The surface this binder covers is a loop and a neighboring helix on a bacterial (2Fe-2S)-binding protein, a patch that mixes greasy side chains with charged ones. The binder is a helical minibinder of 65 residues.

Target sequence: MPKVTFMPAGHAFEVAAGTTILVSAVQNGLQLRHDCTEAICGTDRVKILIGKKHLSEKTDNEELTLEMMNGGPDDRLACVARVLGDVTVELPE

Starting binder: SLSAEELLDMPYREYERHFPEGARIIAEKLAEVKRAARAGTGREELEELVRKMERLARAARELHQ

Here is the predicted structure of the unmutated complex.
Amino acid sequence: MPKVTFMPAGHAFEVAAGTTILVSAVQNGLQLRHDCTEAICGTDRVKILIGKKHLSEKTDNEELTLEMMNGGPDDRLACVARVLGDVTVELPE
Amino acid sequence: SLSAEELLDMPYREYERHFPEGARIIAEKLAEVKRAARAGTGREELEELVRKMERLARAARELHQ
């Protein structure tokens, strides 16, 4: 099972392949703001520190939203980014 | 009349009604692009931003139908 590590706290969880970063955080009791789950609101933006290639491809809405928010190449929207292999994610503050 | 900046503001306000916190984040990019256009650079970027903002507002509207 893929392992998702959330920084800066360092909490790691094994999740079923295809689980979104958002669900991985929420089902394990972590706080991650999300005003929607359709990659349009952008409040669930996270930075991928390790294993970016182990996530699902960006969706069209995700790319648009991140562009509008001046997101960098390591930013993903947690509600649509699915975990396919080991990944380390930095949660916003 | 509808300047490019006004054409940008219309879809921005529609998106803001649905997602106020996301709109707050996007406002920084809008301000950046508006400043560049007023300084005589980035006019094409402003026009592209209008089209992108319209796409985002449409997506937000369809979510709430």

The target's loop presents I40, C41 and T43, while its helix presents L64, E67, M68 and M69, followed by N70. Every structure here is a prediction, and every judgment of binding comes from those structures, with nothing measured. Each candidate is compared with the baseline, the best design so far, and mutations always refer to the binder.

What do I25L and I26M do in the binder's second helix? I25 rests against the target's M69, and I26 against M68 and M69. The candidate ranks higher and becomes the baseline. L25 now also reaches T43, and M26 keeps both methionines. Elsewhere, binder F19 gains target D35, while K29 loses its contact with E67 and its hydrogen bond to N70. Side chains without isoleucine's branch near the backbone may settle more easily here, though neither mutation can be credited alone.

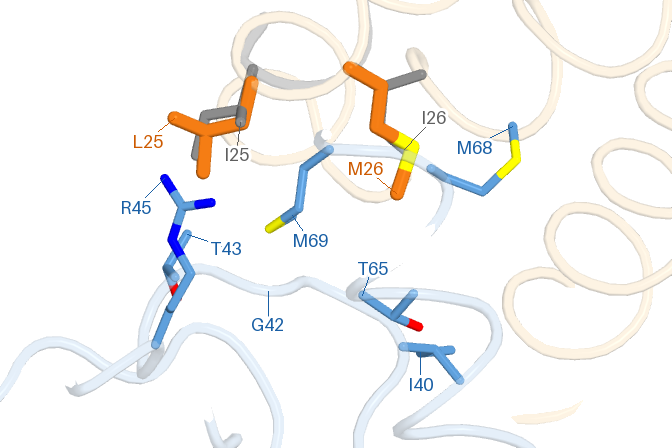
I25L and I26M near target T43, M68 and M69, with old side chains in gray, new ones in orange and target residues in blue. The close-ups each come from a single predicted structure, whose polar contacts are dashed; only those that persist from model to model count as bonds in the text.

How about Y15S, E28D and L56Y? Y15, in the first helix, hydrogen-bonds to the backbone of the target's I40 and C41 and leans on I40. E28 grazes N70, and L56, in the third helix, lies against I40, L64 and M68. The candidate ranks far lower, with no reliable placement on the target. Serine is probably too short for tyrosine's bonds, and a ring at 56 may crowd its neighbors.

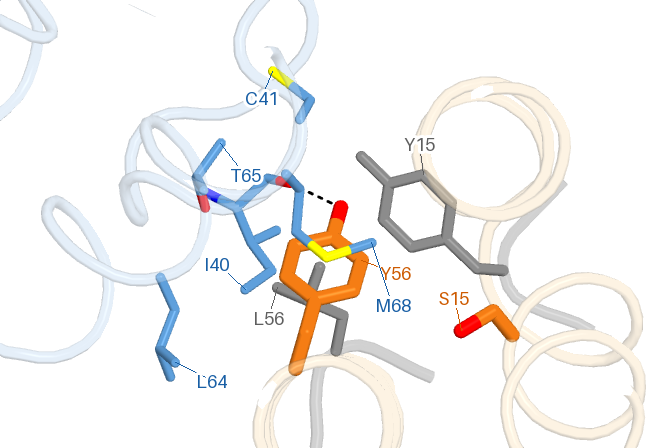
Y15S and L56Y with target I40, C41, L64 and M68.

What comes of M26D with K52S? M26 meets the target's methionine pair, and K52 lies along L64 and forms a salt bridge with E67. Predicted affinity decreases sharply, and the binder finds no convincing position. Burying a charge against methionines is likely costly, and serine cannot replace the salt bridge.

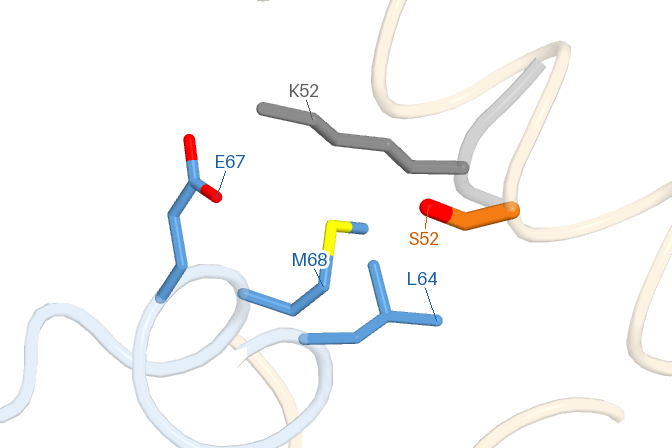
K52S laid onto the baseline's pose, beside target L64, E67 and M68.

Where do Y15V and E32T lead? Y15 holds the target's loop backbone, and E32 hydrogen-bonds to N70. This pair ranks much lower and yields no dependable complex. Valine's side chain cannot hydrogen-bond, which may matter more than threonine's shorter reach.

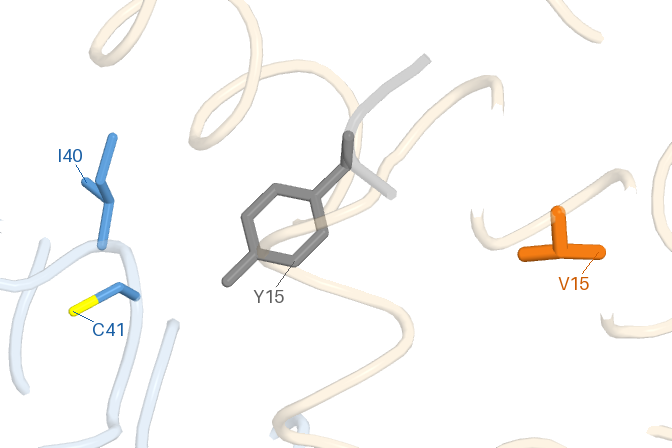
Y15V laid onto the baseline's pose, next to target I40 and C41.

And Y15K, L25I and K29Y together? Y15 bonds to the loop, L25 touches target T43 and M69, and K29 lies against M68 and N70. The result ranks far below the baseline, its placement uncertain. Isoleucine at 25 docked in the starting design, so suspicion falls on the floppy lysine at 15 or the bulky ring at 29.

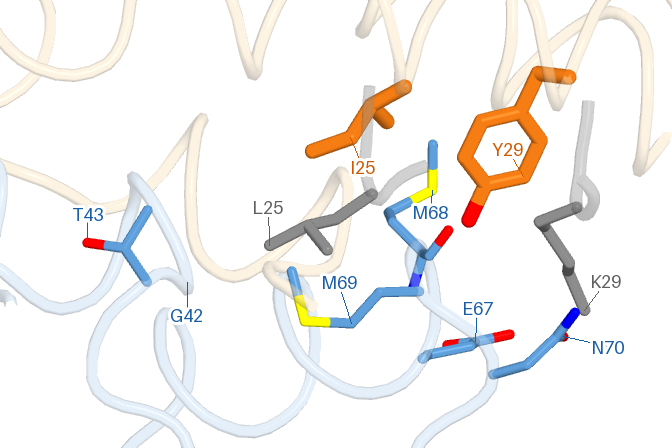
L25I and K29Y laid onto the baseline's pose, with target T43, M68, M69 and N70.

What happens with G22A and L25Q? G22 only brushes the target's C41 and T43, while L25 contacts T43 and M69. Predicted affinity decreases. A22 presses on C41, and Q25 keeps M69 and hydrogen-bonds to R45, but binder Y15 loses its bond to the C41 backbone. The added methyl may nudge the loop away from the tyrosine.

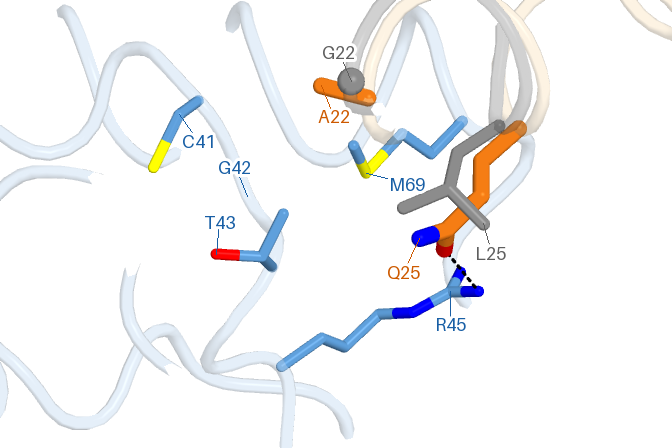
G22A and L25Q among target C41, T43, R45 and M69.

How do M26W and K29N fare? Both original residues touch the target's M68, with M26 also on M69 and K29 on N70. The candidate ranks much lower, and no trustworthy arrangement emerges. Rigid tryptophan may not fit where methionine bends, and asparagine lacks lysine's long carbon stem.

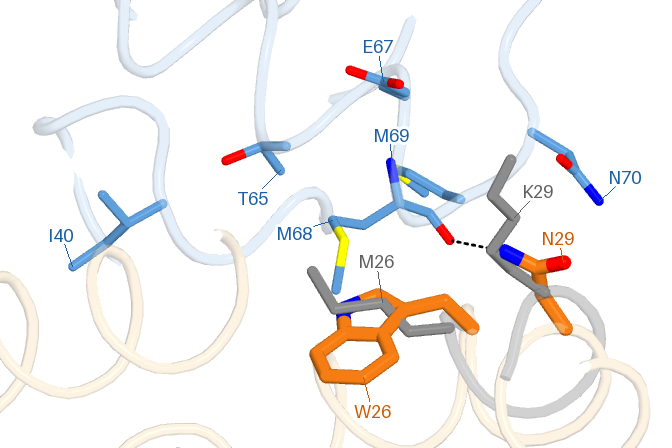
M26W and K29N near target M68, M69 and N70.

What about a pair of asparagines, E28N and K52N? E28 sits at the edge of the target's N70, whereas K52 contacts L64 and pairs with E67. Predicted affinity decreases steeply, and the docking is unreliable. Since E28 does little at the interface, losing the lysine's reach and charge is the likelier cause.

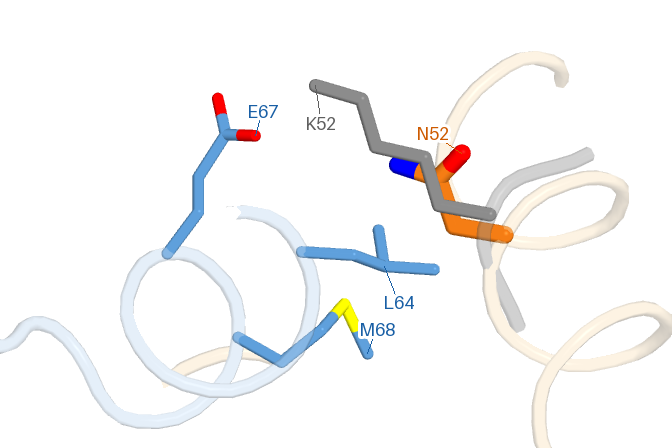
K52N with target L64, E67 and M68.

What follows from G22M and K29L? G22 lies just off the target's C41 and T43, and K29 meets M68 and N70. This candidate ranks far lower, without a credible bound position. There may be no room for methionine beside the loop, and leucine offers polar N70 nothing to bond with.

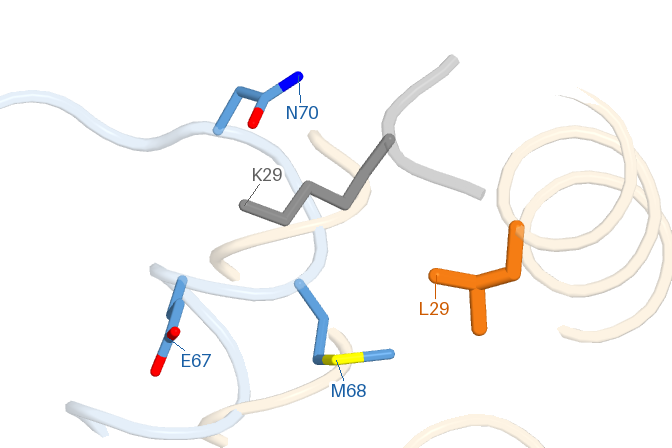
K29L laid onto the baseline's pose, by target E67, M68 and N70.

Do L30N and L56I change the picture? L30 skims the target's M68, and L56 spans I40, L64 and M68. The pair ranks lower. N30 stays marginal, while I56 keeps I40 and picks up T65 but gives up L64 and M68. Leucine's shape seems better at bridging loop and helix, though a polar residue at 30 could also unsettle the binder.

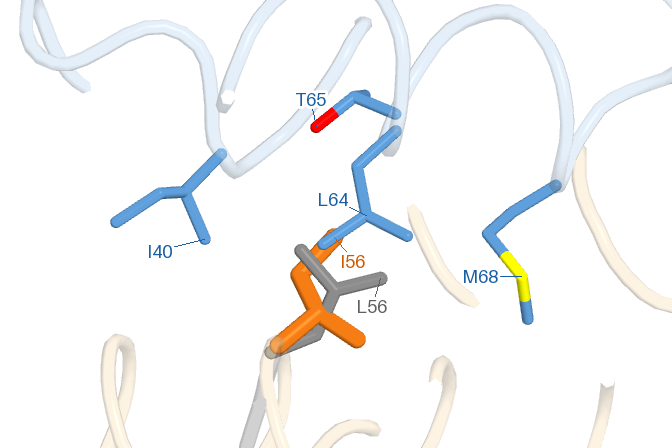
L56I amid target I40, L64, T65 and M68.

What is the effect of L25G and E32D? L25 touches the target's T43 and M69, and E32 bonds to N70. Predicted affinity is essentially unchanged, so the baseline stays. G25 merely grazes the methionines, D32 has no lasting contact, and binder F19 lets go of D35. The lost contacts appear dispensable.

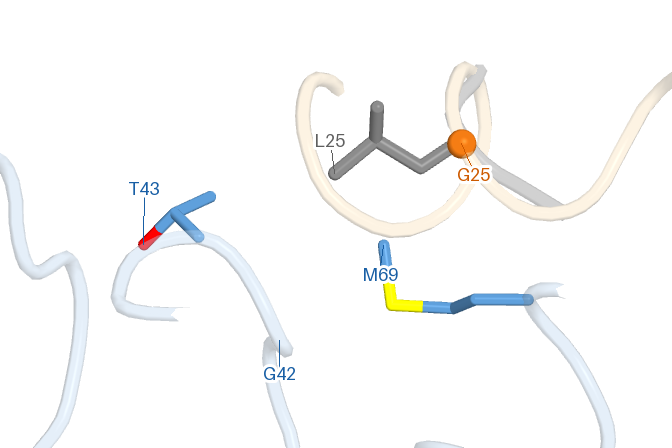
L25G beside target G42, T43 and M69.

And if E32D comes with Y15W? E32 bonds to the target's N70, and Y15 to the backbone of I40 and C41. The candidate ranks far lower. W15 keeps the I40 bond but only leans on C41, and D32 hardly reaches N70. Binder M26 also loses M69, and L63 loses I40. Since E32D was tolerated in the previous candidate, the larger ring is the probable culprit.

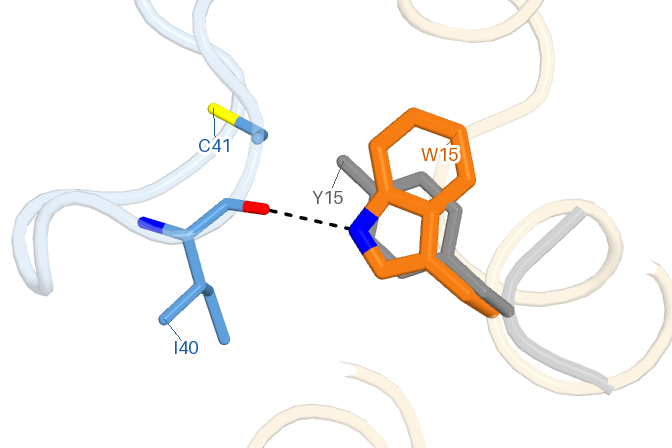
Y15W against target I40 and C41.

How does the trio E21D, L30Y and L63I do? E21 lies against the target's R33 and T43, L30 skims M68, and L63 touches E38 and I40. Predicted affinity decreases. D21 forms a salt bridge with R33 but loses T43 and sits near the negative D35. Y30 makes no consistent contact, and I63 keeps leucine's partners. Repulsion from D35 may cancel the benefit of the bridge.

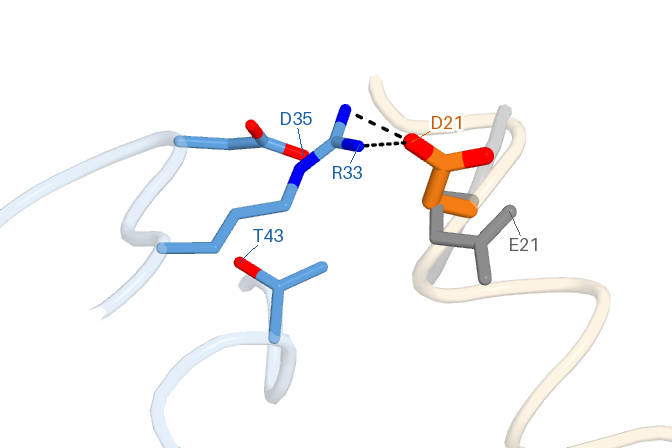
E21D with target R33, D35 and T43.

What if A59L and L63A trade bulk along the third helix? Both original residues touch the target's I40, and L63 also meets E38. The candidate ranks level with the baseline and is not kept. L59 contacts I40, A63 nearly withdraws from the target, and binder L56 loses I40. Bulk gained at one position may offset bulk lost at the other.

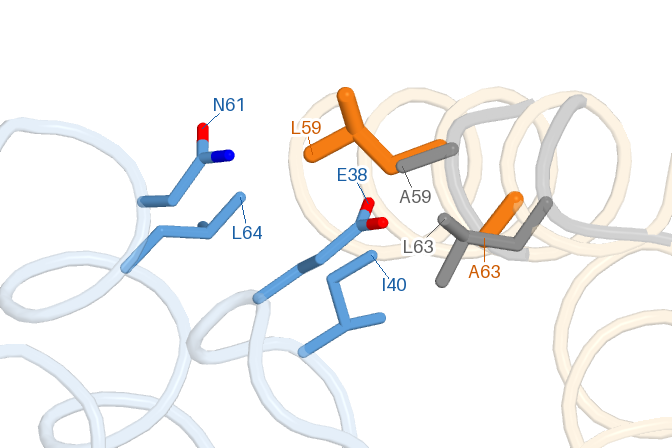
A59L and L63A near target E38, I40, N61 and L64.

What do E28D and L49V bring? E28 grazes the target's N70, and L49, in the third helix, rests on M68. Predicted affinity increases, and both mutations enter the baseline. D28 and V49 keep the same partners, so the contacts don't explain the gain. E28D now looks an unlikely cause of the earlier drop alongside Y15S and L56Y.

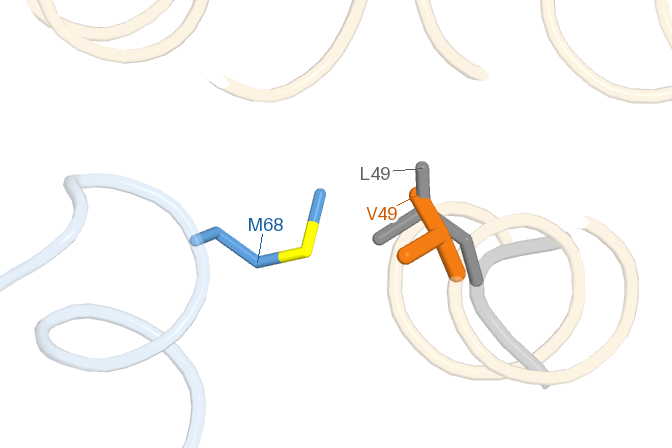
L49V next to target M68.

How do H18Y, E44R and A59L play out? H18 and E44 have no regular contact with the target, and A59 touches I40. This candidate ranks higher and is adopted. Y18 and R44 remain off the interface, L59 meets I40, and binder Y15 stops leaning on I40 but keeps its hydrogen bonds. Leucine may cover I40 more fully, though indirect effects of the other two mutations cannot be excluded.

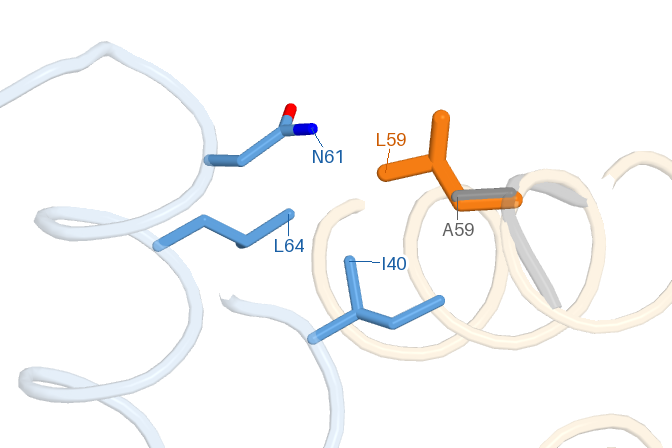
A59L with target I40, N61 and L64.

That design is the best overall, carrying H18Y, I25L, I26M, E28D, E44R, L49V and A59L. It ranks far higher than the start, and its interface is predicted with confidence.

Final binder: SLSAEELLDMPYREYERYFPEGARLMADKLAEVKRAARAGTGRRELEEVVRKMERLARLARELHQ

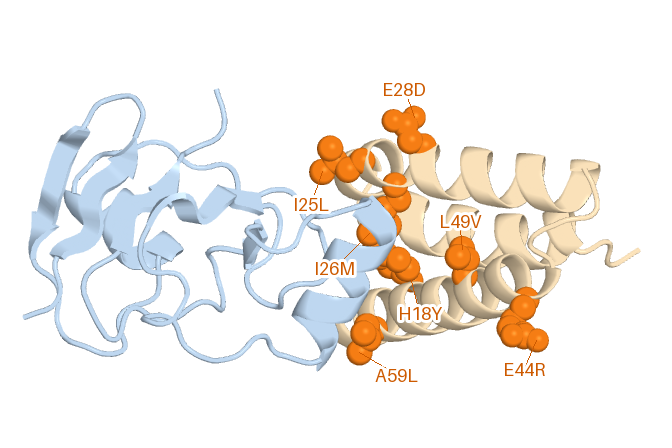
The final complex, with the target in pale blue, the binder in pale orange and side chains that differ from the start as orange spheres.

For this target, the predictions favor a binder that grips both loop and helix. On the loop, they favor tyrosine at binder position 15, bonded to the backbone of I40 and C41, with F19 alongside, glycine at 22 and leucines at 56 and 59 covering I40. Around the target's M68, they favor moderately sized nonpolar side chains: M26, V49, M53 and L56. At the rim, they favor long charged ones, with K52 pairing with target E67, K29 beside N70 and E21 against R33. Positions 25, 28, 32 and 63 look more forgiving.

The predictions argue against replacing Y15 or either lysine, enlarging G22, putting a charge at 26, or placing large rings at 26 or 56, although these mutations were all tested in combinations. A new hydrogen bond or salt bridge is not enough in itself, since candidates that gain one can still rank lower.